Tuning a minibinder for Immunity protein 50

The target, Immunity protein 50: MDLIHLAGPDGDRCIVRVTGRFQPGVLTGHDILHADVLASASFVDARLDLYLFPHDLDSWEQQLSNLRPGQTASIGGERGLSLDIHMHEDGWLSIQVSDPDRLTTVLGTRPQGDWIAEHRGRLEQVRLAWPREVIETAPGAYEWSPNRKR

The starting binder, 68 residues long: SVQRRLRARDEDGNEATAYVEEEDGELVDALIKVDGRSDIFRAYLDEDDNAVVEFENGELVTYEFLDR

Here is the predicted structure of the unmutated complex.
């Protein structure tokens, strides 16, 4: 299930494909999602691991909702793997995939239609497929949601 | 069981966030996210309640919790 799917007419692709929970049924790893980051162009073909915490999805939602031409939306780590999508005034996207221990590459694409609305829909589908089941019940304390099945 | 989020530090001063599971006041599990890395590591708890991580090169690193 693709959280991010951006493809250009020249065959460049950037895909963030959620594969499932990192550690299903383990309190500390259940709500962490694993994703494959697939970056493909004529000069590069890369597959990188991305681990998405619940706050990463919340941040991504907020950034998509606020994104305007001339601005950048980002997902990923501070100094680890990051994906930065810059929206140009003319509708082009510059997609930077940065992993400081492996590679940095920039891909370009012109998406068709309202790609922001599409990607908000993709995020909603990811959340429906892998709902958050560990919640903060008190400051600094996280527990299984009472609505979770045993 | 309760999950808590603790700051942790190794003997060289490298910091991490530990996602720990507590059961009846005892630590039973730890997941380490090292600052500045995209990988996450499952840790073993030693008898002093420190988190021990084995990195891909076989190196063992012990993290002490800072706010426990």
């Amino acid at each position: 299930m693709d959280l991010i799917h951006l493809a250009g007419p020249d065959g460049d692709r950037c895909i963030v494909r959620v594969t499932g929970r990192f550690q299903p049924g383990v309190l500390t790893g259940h709500d962490i999602l694993h994703a494959d980051v697939l970056a493909s162009a004529s000069f590069v073909d890369a597959r990188l691991d991305l681990y998405l915490f619940p706050h990463d999805l919340d941040s991504w939602e907020q950034q998509l909702s606020n994104l305007r031409p001339g601005q950048t939306a980002s997902i990923g780590g501070e100094r680890g793997l990051s994906l930065d999508i810059h929206m140009h005034e003319d509708g082009w996207l510059s997609i930077q995939v940065s992993d400081p221990d492996r590679l940095t590459t920039v891909l370009g694409t012109r998406p068709q239609g309202d790609w922001i609305a599409e990607h908000r829909g993709r995020l909603e589908q990811v959340r429906l497929a892998w709902p958050r089941e560990v919640i903060e019940t008190a400051p600094g304390a996280y527990e299984w949601s009472p609505n979770r099945k045993r | 069981s309760v999950q808590r989020r603790l700051r942790a530090r190794d003997e060289d001063g490298n910091e991490a966030t530990a996602y720990v599971e507590e059961e009846d006041g005892e630590l039973v599990d730890a997941l380490i996210k090292v600052d500045g890395r995209s990988d996450i590591f499952r840790a073993y708890l030693d008898e002093d309640d420190n988190a021990v991580v084995e990195f891909e090169n076989g190196e063992l690193v012990t993290y002490e919790f800072l706010d426990r």

The site combines loop and strand residues of the target. Binder Val2, Gln3 and Arg5 lie along the target strand from Ala141 to Glu143. Binder Gln3, Tyr19, Glu21, Asp29 and Leu31 gather around the target loop bearing Leu27 and Thr28, while binder Ile40 meets a hydrophobic patch of target Phe22, Ile32, Tyr51 and Phe53.

All structures and binding effects here are model predictions, so experiments might show something different. Each variant is built from and compared with the baseline, the best design so far.

Problem: What happens on changing binder aspartate 29 to histidine, in strand 3?

Solution: The mutation is computed to be strongly unfavorable. Asp29 hydrogen bonds to target Thr28, whereas the variant has no reliable placement on the target. The bulkier ring may be unable to reproduce that bond.

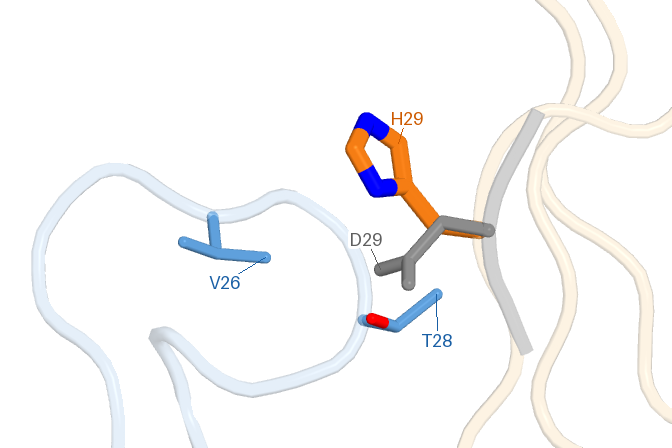
Aspartate 29 to histidine, overlaid on the baseline pose, with the old side chain gray, the new one orange, and target Val26 and Thr28 blue. Throughout, dashed lines are the polar contacts of just the one model drawn; the discussion ignores those that don't recur across predictions.

Problem: How does the binder fare with glutamine 3 to phenylalanine, aspartate 10 to serine and aspartate 29 to glutamate?

Solution: This combination is computed to be unfavorable. Phe3 reaches target Val134 but cannot make glutamine's side-chain hydrogen bond to the target Leu27 backbone. Glu29 loses the bond to target Thr28, and position 10 stays off the interface. The lost polar contacts may outweigh the added packing.

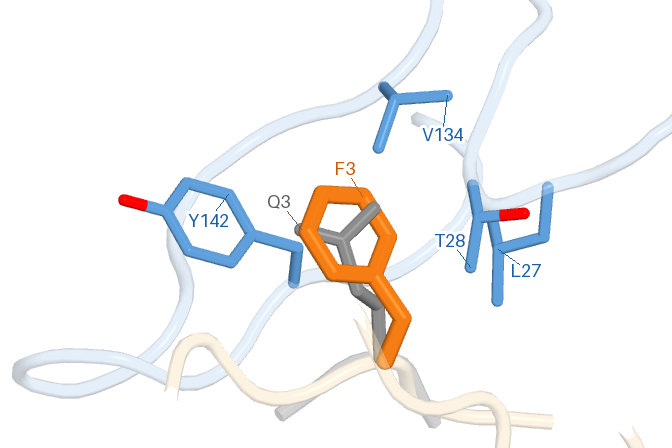
Glutamine 3 to phenylalanine, with target Leu27, Thr28, Val134 and Tyr142.

Problem: What about binder valine 2 to leucine, arginine 4 to leucine and leucine 31 to alanine?

Solution: Together they are computed to be very unfavorable, and no dependable complex emerges. In the baseline, Val2 rests on target Ala141 and Glu143, Arg4 grazes target Gly140, and Leu31 covers target Phe22 and Thr28. Alanine may leave a gap, though its effect is not isolated.

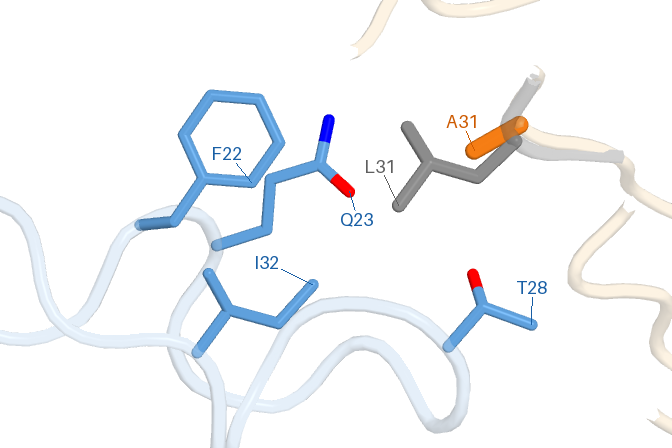
Leucine 31 to alanine, overlaid on the baseline pose, with target Phe22, Gln23, Thr28 and Ile32.

Problem: What follows from binder arginine 4 to proline, aspartate 29 to asparagine and leucine 31 to phenylalanine?

Solution: The result is computed to be strongly unfavorable, with the binder's position uncertain. Proline lacks a backbone NH and could distort strand 1, while the other mutations alter side chains that meet target Thr28.

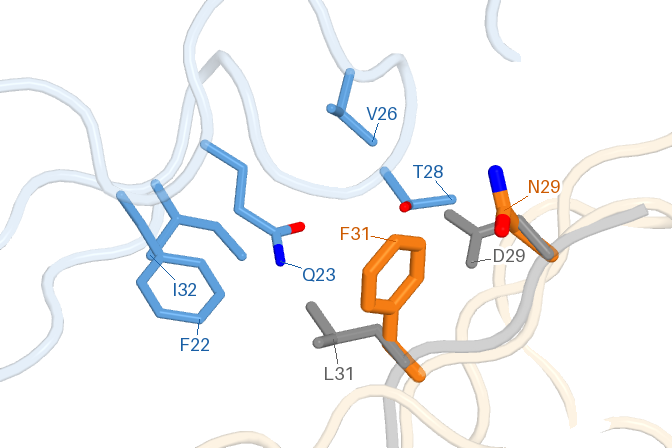
Leucine 31 to phenylalanine and aspartate 29 to asparagine, overlaid on the baseline pose, near target Phe22 and Thr28.

Problem: What does binder leucine 31 to isoleucine do alone?

Solution: It is computed to be unfavorable. Ile31 still contacts target Phe22 and Thr28, but binder Tyr19 leaves Thr28, and binder Lys33 trades target Phe53 for Arg79. Branching nearer the backbone may shift how the sheet sits.

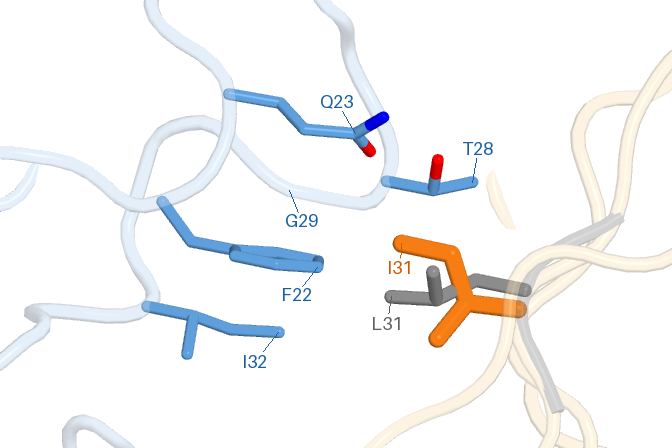
Leucine 31 to isoleucine, near target Phe22, Thr28 and Ile32.

Problem: How does the binder respond to valine 2 to phenylalanine, leucine 31 to tyrosine and isoleucine 40 to phenylalanine?

Solution: This variant is computed to be highly unfavorable and finds no convincing bound arrangement. The original aliphatic side chains already lie against the target, Ile40 on the hydrophobic patch, so there may be too little room for these rings together.

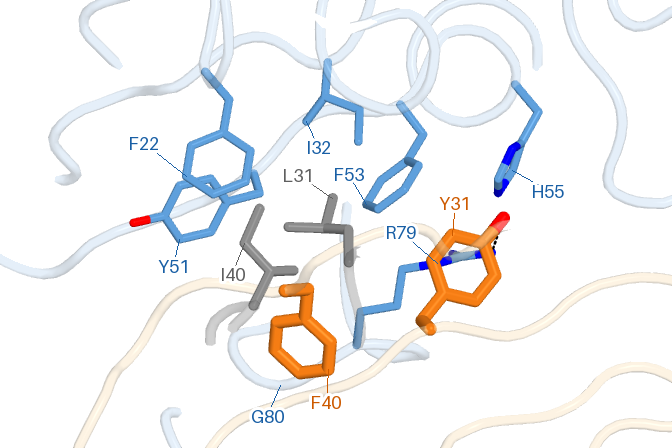
Isoleucine 40 to phenylalanine and leucine 31 to tyrosine, near target Phe22, Ile32, Tyr51 and Phe53.

Problem: What comes of binder arginine 5 to isoleucine, glutamate 21 to phenylalanine and arginine 37 to methionine?

Solution: The set is computed to be very unfavorable, leaving no trustworthy pose. In the baseline, Arg5 leans on target Tyr142, Glu21 meets target Leu27, and Arg37 brushes target Gly80. Charged side chains can pack through their carbon stems while their tips stay hydrated, which may suit these positions.

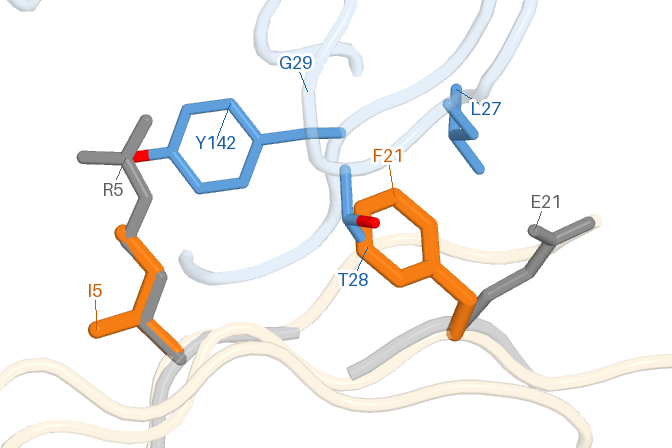
Glutamate 21 to phenylalanine and arginine 5 to isoleucine, overlaid on the baseline pose, near target Leu27 and Tyr142.

Problem: What is the effect of binder aspartate 29 to asparagine by itself?

Solution: It is computed to be strongly unfavorable, and the binder cannot be placed reliably. Asparagine keeps aspartate's size without its charge, suggesting that this baseline depends on a charged acceptor for the bond to target Thr28.

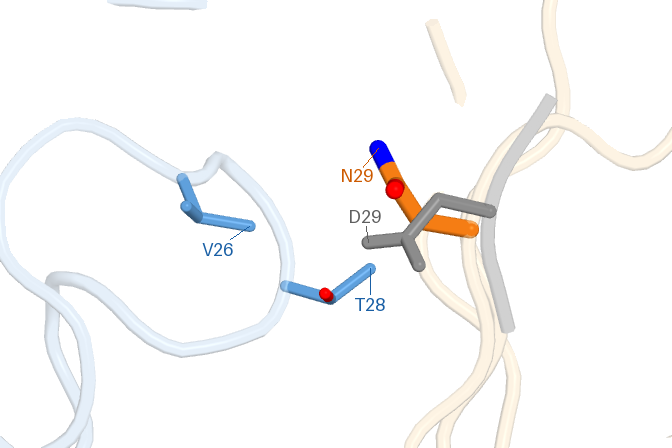
Aspartate 29 to asparagine, with target Val26 and Thr28.

Problem: What happens with binder arginine 42 to leucine, in strand 4?

Solution: The swap is computed to be highly unfavorable, with no well-defined complex. Arg42 only skims target Gln23, so the contacts do not explain so large an effect.

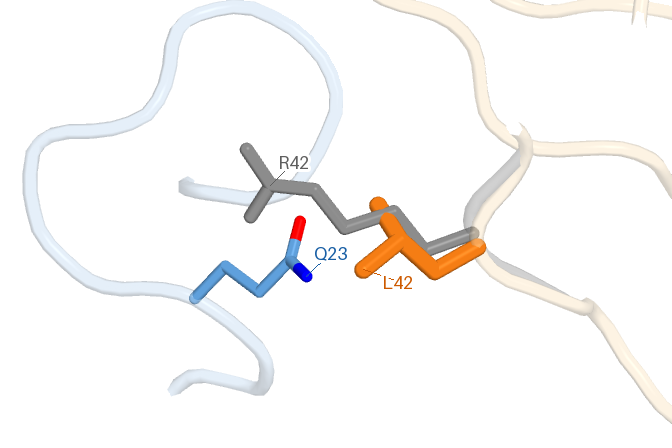
Arginine 42 to leucine, overlaid on the baseline pose, with target Gln23.

Problem: What about binder glutamine 3 to methionine, aspartate 29 to asparagine and leucine 31 to isoleucine?

Solution: The combination is computed to be favorable and becomes the baseline. Met3 gives up the hydrogen bond to target Leu27 but keeps the packing against Leu27, Thr28 and Tyr142 and the backbone pairing with Tyr142. Asn29 only lightly touches target Val26 and Thr28, Ile31 retains Thr28, and binder Arg42 settles against target Gln23.

The mutations at 29 and 31 are each unfavorable alone, so their effects depend on context. Flexible, nonpolar methionine may fit the leucine and tyrosine surfaces well enough to reduce reliance on Asp29.

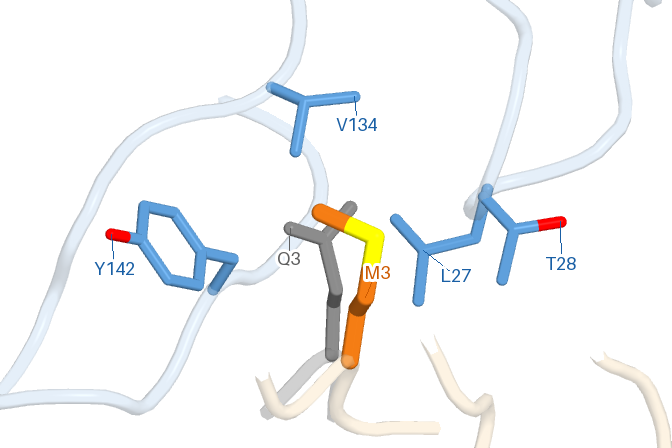
Glutamine 3 to methionine, with target Leu27, Thr28, Val134 and Tyr142.

Problem: How does the binder fare with isoleucine 40 to valine and phenylalanine 65 to tyrosine?

Solution: This pair is computed to be favorable, and both are carried forward. Val40 contacts the same hydrophobic patch with one carbon fewer, while position 65, in strand 7, stays off the interface. Binder Arg5 gains a hydrogen bond to target Tyr142, and binder Arg37 rests against target Gly80. Valine may permit closer seating, but neither mutation can be credited alone.

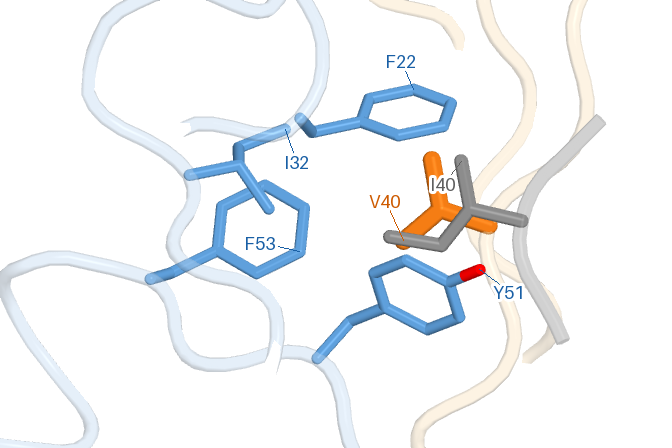
Isoleucine 40 to valine, with target Phe22, Ile32, Tyr51 and Phe53.

Problem: What follows from valine 34 to methionine, in a binder loop?

Solution: Computed to be favorable, this mutation joins the baseline. Neither side chain has a lasting target contact, but binder Arg42 gains a hydrogen bond to the backbone of target Phe22. The benefit is presumably indirect, perhaps through the binder's own packing.

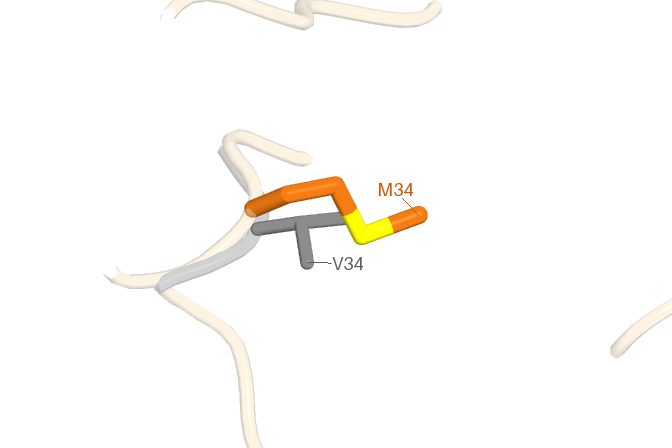
Valine 34 to methionine, with no target residue near enough to draw.

Problem: What does binder valine 2 to alanine do?

Solution: It is computed to be strongly unfavorable. Val2 fits against target Ala141 and Glu143, whereas Ala2 merely brushes target Leu27, Tyr142 and Glu143. Binder Asn29 also loses a hydrogen bond to target Thr28 that it makes in the current baseline. A methyl group may be too small to steady this end of strand 1.

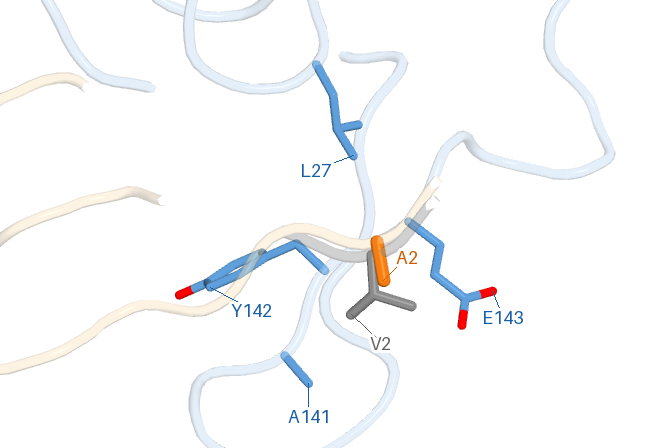
Valine 2 to alanine, with target Leu27, Ala141, Tyr142 and Glu143.

Problem: What happens on changing binder methionine 3 to glutamine?

Solution: The reversal is computed to be very unfavorable. Met3 nestles among target Leu27, Thr28 and Tyr142, but with glutamine no reliable complex is predicted. This isolates methionine's importance in the present baseline and supports a preference for nonpolar packing there.

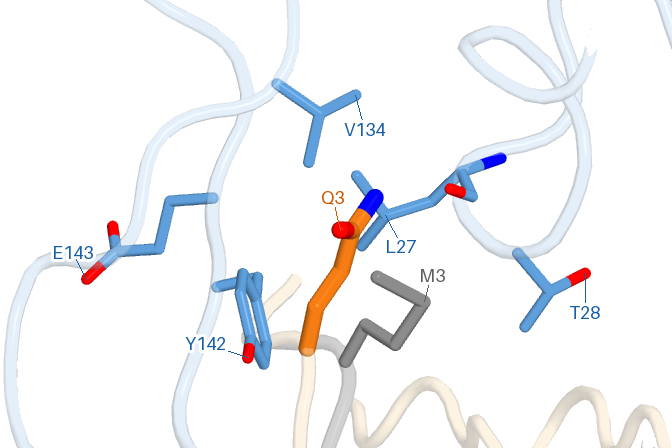
Methionine 3 to glutamine, overlaid on the baseline pose, near target Leu27, Thr28 and Tyr142.

Problem: How does the binder respond to serine 1 to aspartate?

Solution: The change is computed to be highly unfavorable. Ser1 grazes target Leu27, Tyr142 and Glu143, while Asp1 keeps no regular contact. Binder Arg5 loses its hydrogen bonds to target Gly140 and Tyr142, and binder Arg37 loses its bond to the target Arg79 backbone. Repulsion from target Glu143 could be displacing the strand.

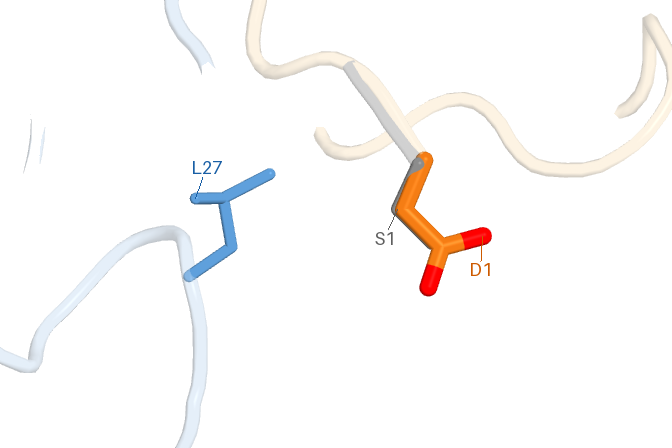
Serine 1 to aspartate, with target Leu27.

Problem: What comes of binder valine 2 to leucine, serine 38 to leucine and arginine 42 to tryptophan?

Solution: These mutations are computed to be strongly unfavorable. Leu2 keeps valine's partners, and Leu38 adds packing against target Leu50, Ile75 and Gly76 where serine made only glancing contact nearby. Trp42 still lies against target Phe22 and Gln23 but lacks arginine's hydrogen bond to the Phe22 backbone. That loss may contribute, though the effects cannot be separated.

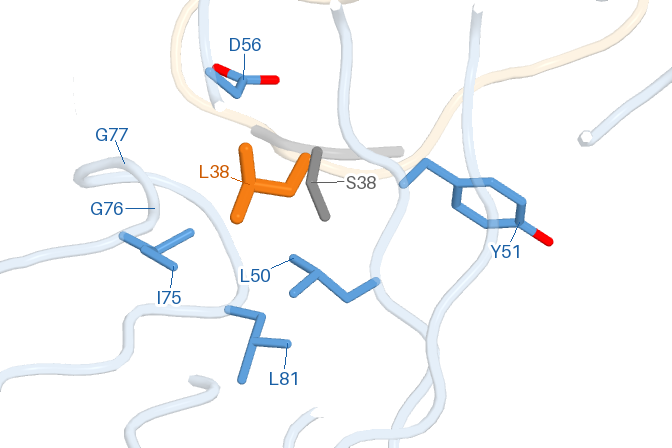
Serine 38 to leucine, near target Leu50, Tyr51, Ile75 and Gly76.

The best design carries Met3, Asn29, Ile31, Met34, Val40 and Tyr65, and is computed to be far more favorable than the start, with a confidently predicted interface.

Its sequence: SVMRRLRARDEDGNEATAYVEEEDGELVNAIIKMDGRSDVFRAYLDEDDNAVVEFENGELVTYEYLDR

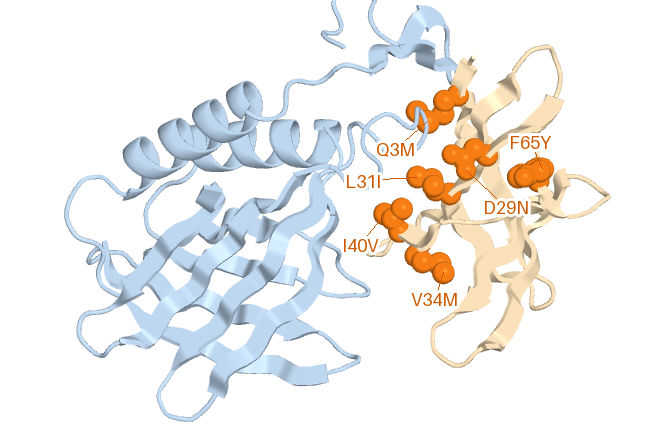
The whole final complex, with the target pale blue, the binder pale orange and the side chains that differ from the start as orange spheres.

The predictions favor a first binder strand that pairs with the target backbone, through Met3 to target Tyr142 and Arg5 to target Gly140. Position 3 suits a flexible nonpolar side chain, and position 2 a compact branched one. Target Thr28 is met by a small hydrogen-bonding residue at binder position 29 and an aliphatic one at 31, with asparagine and isoleucine favored only alongside Met3 among these variants.

The target's Phe22, Tyr51 and Phe53 take a small aliphatic residue at binder position 40, with binder Tyr19 and Lys33 also against Phe53. Long polar side chains complete the modelled interface: binder Arg42 bonds to the target Phe22 backbone, and binder Arg37 bonds to the target Arg79 backbone and forms a salt bridge with target Asp101. Binder Gly36 pairs with the backbone of target Glu78 and Arg79, and binder Met34 appears to help indirectly.

The predictions argue against aspartate at binder position 1, alanine at 2, histidine at 29 and hydrophobic replacements for Arg42. Every combination that introduces an aromatic ring at the interface is also unfavorable, so they favor a close fit with its hydrogen bonds intact over added bulk.